Scientist: The target is an AMP-binding protein from a Gammaproteobacteria bacterium: MTIATASKAAETPEETALADERGGIPWSYLGSILNRATNALLNAGLDPGQRIAVFAENSAETVMGHLAGILAGISTVPVNFHLTAAELQYILEDSEAGLLMVGPETIEVGLEAARAANIPLVECSSGVENLA

The starting minibinder is: RRYIEINVPLERKGRLFDIKVLADGGRIKMHVKITDLDTGEEEIVERDIQLPSPDSNFVNVIMIHIQELLN

Modelled complex:
Amino acid sequence: MTIATASKAAETPEETALADERGGIPWSYLGSILNRATNALLNAGLDPGQRIAVFAENSAETVMGHLAGILAGISTVPVNFHLTAAELQYILEDSEAGLLMVGPETIEVGLEAARAANIPLVECSSGVENLA
Amino acid sequence: RRYIEINVPLERKGRLFDIKVLADGGRIKMHVKITDLDTGEEEIVERDIQLPSPDSNFVNVIMIHIQELLN
């Protein structure tokens, strides 16, 4: 899988690539952030075939988490962000997830589930920089 | 959040996917232009999805559709 966002960032750096109610993320930022996030995922030590679970609110950061998985060639598990920690733990174990991504609204439930499933957790909130 | 806008190009297997998505109030509108980079041929895929409520997990739905098109 090859990303075209780095090429687009060079051509139209100020065009909005991604937005939610908090504002827009221009191409220049998105390209840079995704490169760093992709490298972080590749360095996370996932076994071949392990997946990333994304347990976060509807947000631009959540889209970035999914895009980073796509670019790293790692499957993401669609997870209802209203789950309890027990429900989330079951899904993490059943899907053989190697990493849990969360946002600020879901981090407390996510921490409980990730600890119980014995997998690492990454924040997507402020959070974009943490992926990088 | 009720609102998401995506304008992202992705390249896979010699095809460029110009992905444009607008999600607002539980309605998702997708417009994806797929360009074969060898021939220059273009295809447009449009999807209009109404979810049961604005609180639905609509980013998950968006990403499922995007990943389906990339395959």
């Amino acid at each position: 899988m090859t990303i075209a966002t780095a090429s687009k960032a060079a051509e139209t750096p100020e065009e909005t690539a991604l937005a939610d109610e908090r504002g827009g993320i221009p191409w220049s930022y998105l390209g840079s952030i995704l490169n760093r996030a992709t490298n972080a995922l590749l360095n996370a030590g996932l076994d071949p075939g392990q997946r990333i679970a994304v347990f976060a609110e509807n947000s631009a950061e959540t889209v970035m988490g999914h895009l980073a998985g796509i670019l790293a060639g790692i499957s993401t598990v669609p997870v209802n962000f209203h789950l309890t920690a027990a429900e989330l733990q079951y899904i993490l174990e059943d899907s053989e997830a190697g990493l849990l991504m969360v946002g600020p609204e879901t981090i407390e439930v996510g921490l409980e589930a990730a600890r119980a499933a014995n997998i690492p957790l990454v924040e997507c909130s402020s959070g974009v920089e943490n992926l990088a | 959040r009720r609102y998401i806008e995506i304008n992202v190009p992705l390249e896979r297997k010699g095809r460029l996917f110009d992905i444009k998505v607008l999600a607002d109030g539980g309605r998702i509108k997708m417009h994806v232009k797929i360009t074969d980079l060898d021939t220059g041929e273009e295809e447009i895929v449009e999807r209009d999805i109404q979810l049961p409520s604005p609180d639905s997990n609509f980013v998950n739905v968006i990403m499922i559709h995007i990943q389906e098109l990339l395959n």

Colleague: However plausible they look, all structures and outcomes here are computed, not measured.

Scientist: What does the binder change Y3F do to the interaction?

Colleague: Nothing notable is predicted. Either ring lies against target A19, D20 and E21, and the backbone hydrogen bond to E21 persists, so the hydroxyl seems dispensable. The starting design stays as the reference.

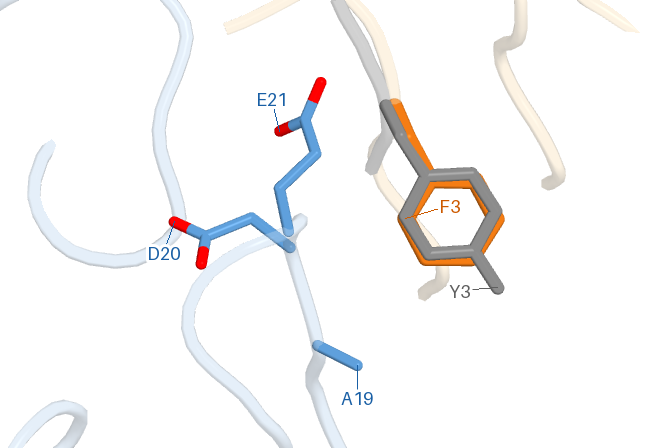
Y3F beside target A19, D20 and E21, with the old side chain gray, the new one orange and target residues blue. Each close-up shows one of several predicted models, with close polar atoms joined by dashes; a bond that most other predictions lack is treated as absent in the text.

Scientist: Suppose someone swaps in E5A. Is that an upgrade?

Colleague: More of a wash, in the prediction. This position in the binder's first strand pairs with target A19 through the backbone, which alanine does equally well. E5 stays.

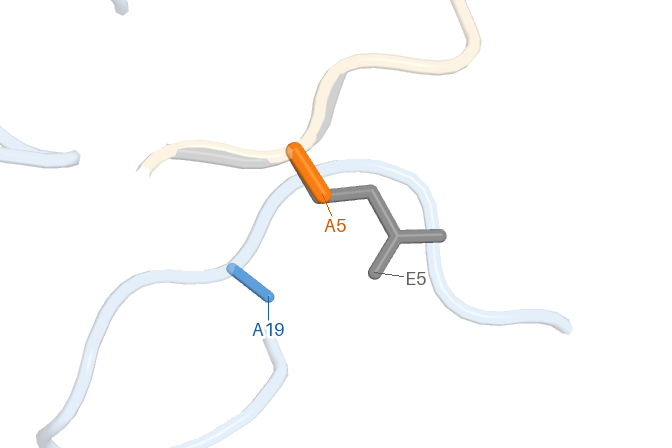
E5A with target A19.

Scientist: Would one expect V8W, on that strand, to bind less well than the reference?

Colleague: Yes, weaker binding is expected. Valine touches target W27, and tryptophan also reaches L67, but binder R1 loses its salt bridge to target D20. The large ring may shift the fit, so valine remains.

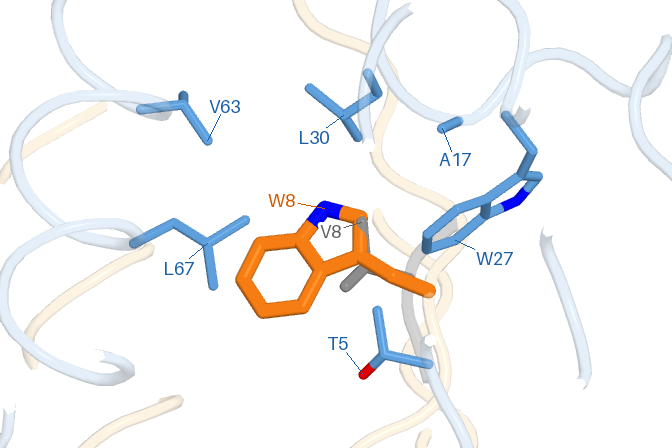
V8W among target A17, W27, L30, V63 and L67.

Scientist: How does I4Q affect the interaction?

Colleague: It is predicted to hold about level. Isoleucine rests against target S59, whereas glutamine touches V63 and hydrogen-bonds to the backbone of A19 and A60. Binder R1 again loses its bridge to D20, perhaps offsetting those gains. The reference is unchanged.

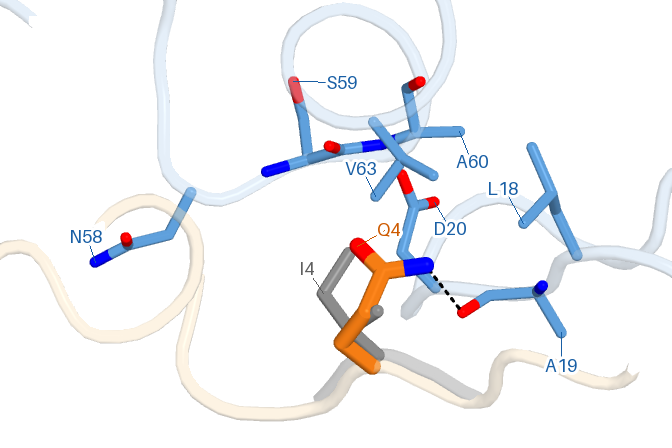
I4Q near target A19, S59, A60 and V63.

Scientist: Would E11I be an upgrade?

Colleague: Yes, a predicted upgrade, and it becomes the reference. Glutamate only grazes target T2, I3 and A4, while isoleucine settles against A4, whose methyl group plausibly favors a nonpolar neighbor. In the binder's helix, M63 also gains contact with target V63 and L67.

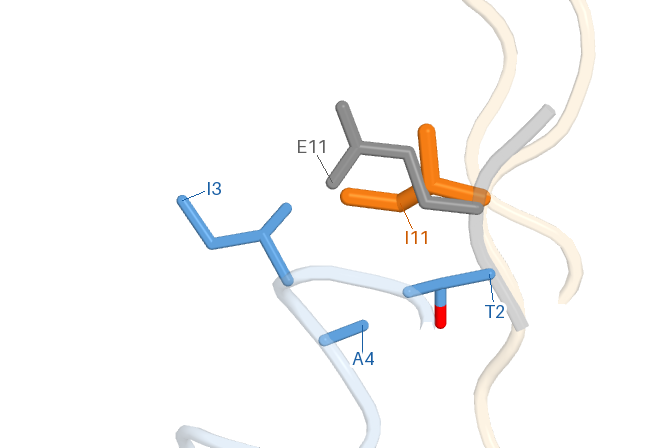
E11I beside target T2, I3 and A4.

Scientist: Is I28V with P54E expected to bind less well than the reference?

Colleague: No, better binding is expected, and both are carried forward. Neither position, in the third strand and a loop respectively, keeps contact with the target before or after. Binder N60 gains a hydrogen bond to target H66 as Q67 loses its own, but the contacts don't really explain the gain or say which change matters.

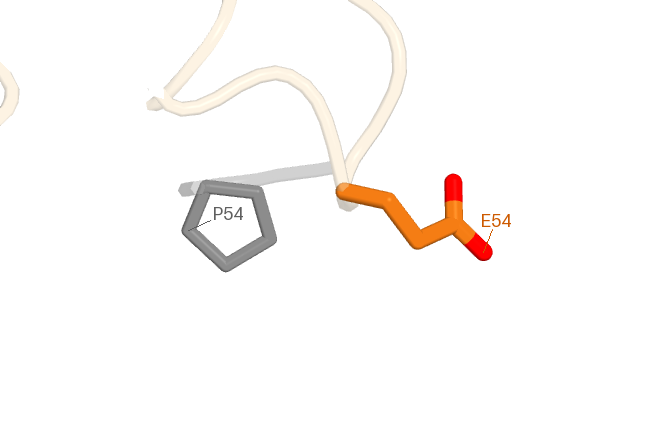
P54E, with the old binder laid onto the new pose and no target residue close enough to draw.

Scientist: What does N60Y do in the binder's helix?

Colleague: It loosens the modelled interaction greatly. Asparagine touches target P78 and hydrogen-bonds to H66 and the V79 backbone. Tyrosine keeps only the P78 contact, and binder N57 lets go of target N80. The ring is probably too bulky for this polar arrangement, so N60 stays.

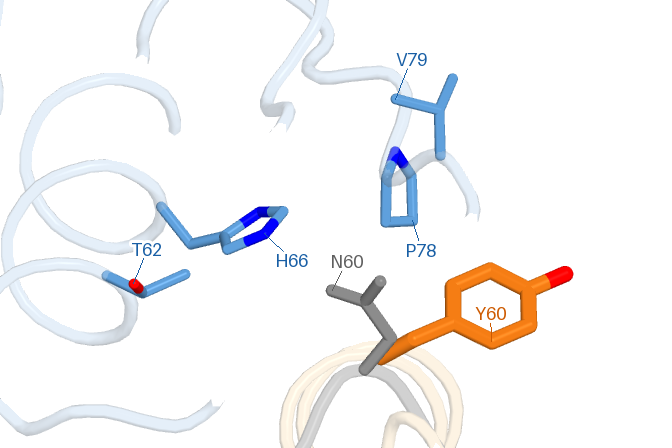
N60Y among target T62, H66, P78 and V79.

Scientist: Suppose F58H accompanies N60Y. Does that improve on the reference?

Colleague: No, it is a large predicted downgrade and is dropped. Histidine preserves phenylalanine's contact and backbone hydrogen bond with target N58, while tyrosine forfeits the same bonds as before. N60Y alone does comparable harm, so we learn little about F58H.

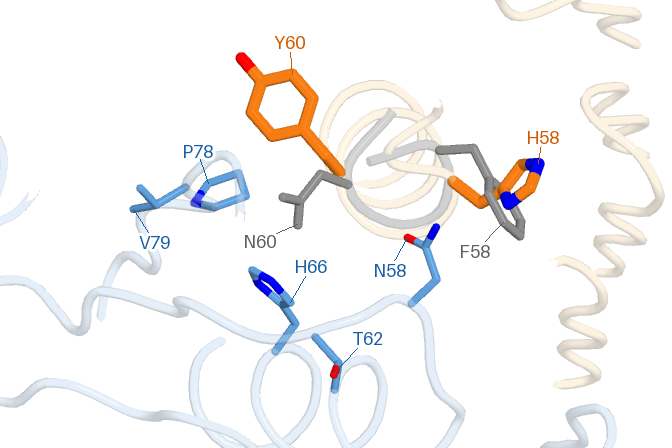
F58H and N60Y with target N58, T62, H66, P78 and V79.

Scientist: Would L70W, farther along the helix, be expected to bind less well?

Colleague: Yes, much weaker binding is expected. Tryptophan retains leucine's contact with target I70 and adds M1, but binder R1 loses its salt bridge to target E105, and N7 its bond to the T16 backbone. Accommodating the ring may disturb distant contacts. Leucine is retained.

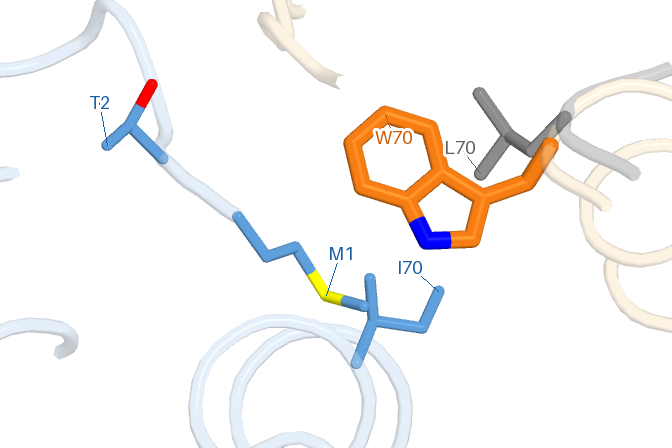
L70W near target M1, T2 and I70.

Scientist: What happens to the interaction with Y3F and I11E together?

Colleague: It is predicted to loosen, so neither is kept. Phenylalanine keeps tyrosine's neighbors and regains the backbone bond to target E21. Glutamate trades contact with target A4 for backbone pairing with T2. Since Y3F was neutral earlier and E11I helped, the reversal at position 11 is the likelier cause.

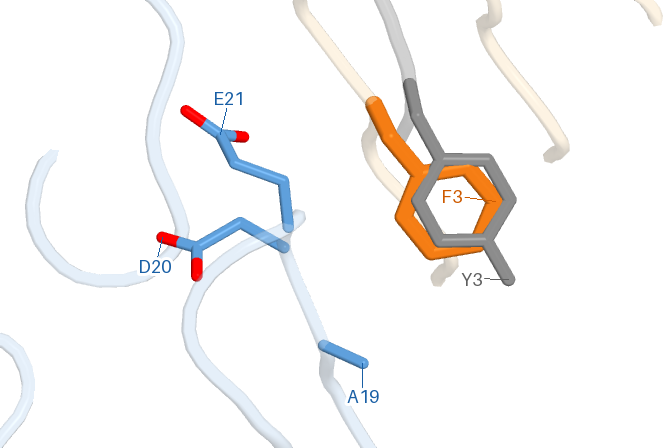
Y3F beside target A19, D20 and E21.

Scientist: Is swapping in N60W an upgrade?

Colleague: No, a large downgrade is predicted, and the reference stands. Like tyrosine, tryptophan touches target P78 but loses the bonds to H66 and V79, and binder N57 loses its bond to target N80. Both results suggest this site needs a compact hydrogen-bonding side chain.

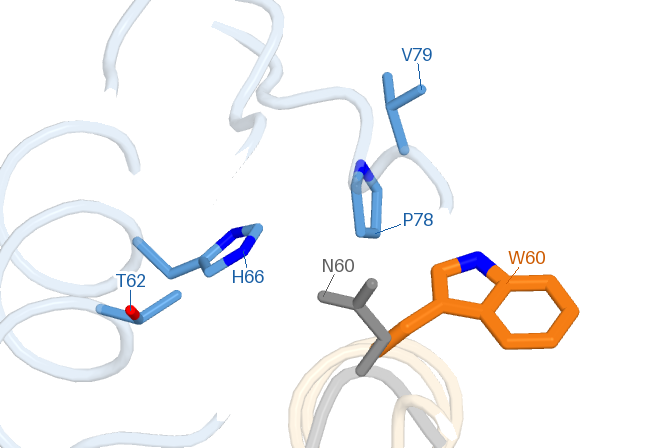
N60W among target T62, H66, P78 and V79.

Scientist: Is the R2N variant predicted to bind less well than the reference?

Colleague: No, comparable binding is predicted. Either loop residue makes a backbone hydrogen bond with target E21, so arginine's charge appears to add little. R2 stays.

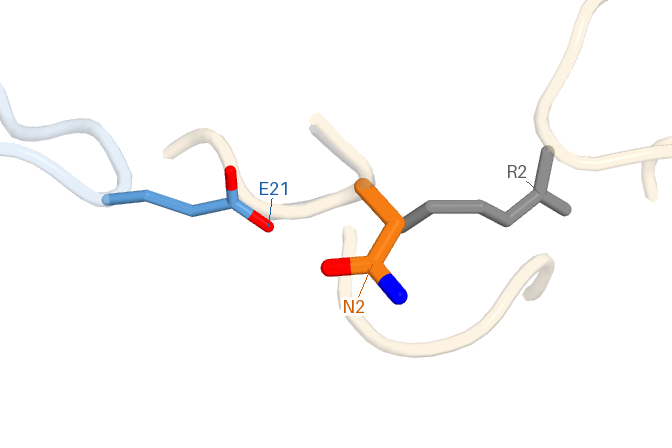
R2N with target E21.

Scientist: What do I6T and S56G together do?

Colleague: They sharply loosen the predicted interaction and are set aside. Threonine gives up isoleucine's contact with target V63, instead touching L18 and bonding to the A17 backbone. Glycine keeps serine's backbone bond to target N58, though binder N57 loses its bond to N80. Lost hydrophobic contact or a floppier loop could be responsible, and this variant cannot separate them.

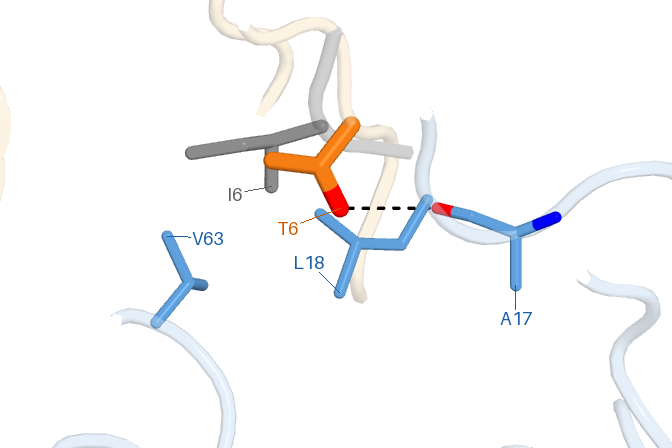
I6T near target A17, L18 and V63.

Scientist: Suppose we take R1A. Is that a step up?

Colleague: No, the prediction is a step down, so arginine stays. It lies against target E21, N58 and S59 and forms a salt bridge with E105, despite the like charge of nearby R22. Alanine merely brushes E21, and losing that reach and charge may explain the decline.

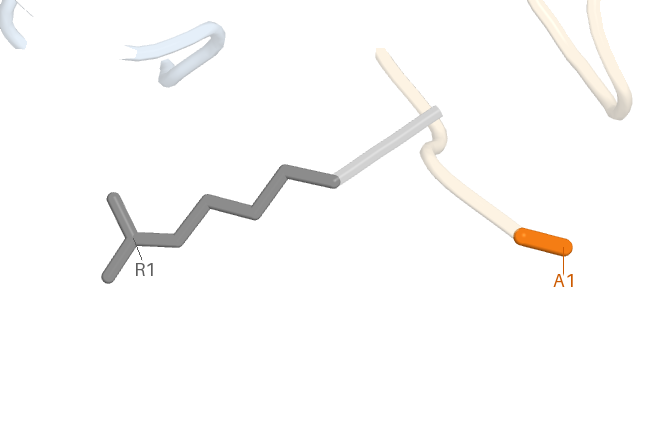
R1A, with the old binder laid onto the new pose and no target residue close enough to draw.

Scientist: Would I11F with L16Y be expected to fall short of the reference?

Colleague: Yes, weaker binding is expected, and neither is adopted. Phenylalanine adds target I3 to the A4 contact. In the second strand, leucine skims A4, while tyrosine has no lasting contact. The contacts offer no clear explanation, and neither change can be blamed alone.

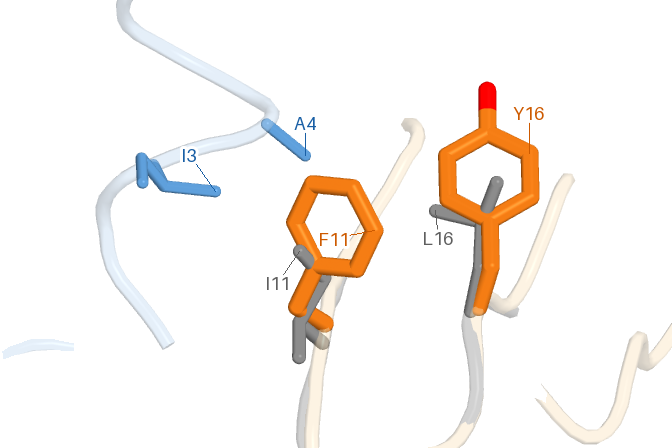
I11F and L16Y with target I3 and A4.

Scientist: What does I4L do to the interaction?

Colleague: It is predicted to tighten it, giving a new reference. Leucine trades target S59 for hydrophobic V63, and binder E5 gains contact with target A19, although R1 loses its bridge to E105. Glutamine also reached V63 without a net benefit, so leucine's nonpolar character may be what counts.

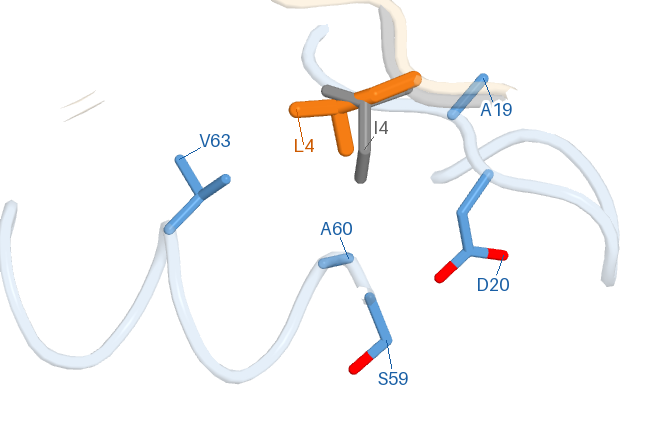
I4L near target A19, D20, S59, A60 and V63.

Scientist: Which design comes out best overall?

Colleague: That one, carrying I4L, E11I, I28V and P54E. It is predicted to bind far better than the start, with a confidently modelled interface: RRYLEINVPLIRKGRLFDIKVLADGGRVKMHVKITDLDTGEEEIVERDIQLPSEDSNFVNVIMIHIQELLN

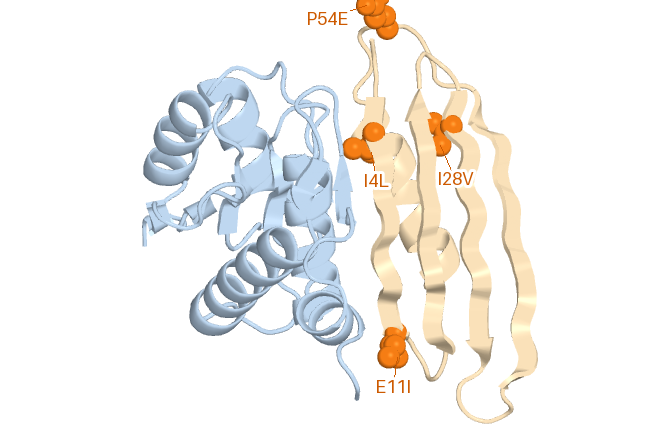
The final complex, with the target pale blue, the binder pale orange and side chains that differ from the start as orange spheres.

Scientist: So what does this target want from a binder?

Colleague: The predictions favor a strand whose positions 5 and 7 pair with the backbone of target A19 and A17. Along it, they favor moderately sized nonpolar side chains: L4 and I6 against target V63, V8 and P9 against W27, and I11 against A4. Positions 2, 3 and 5 tolerate the changes tried. Arginine is preferred to alanine at position 1, though its contacts fade in the final design.

In the loop and helix, binder positions 56, 58 and 59 make backbone bonds with target N58, and M63, I64 and L70 supply nonpolar contact. The predictions favor compact polar residues beside these, with N57 bonding to target N80 and F81, and N60 to the V79 backbone. They argue against glutamate at 11, I6T combined with S56G, tryptophan at 8 or 70, and large aromatic rings at 60.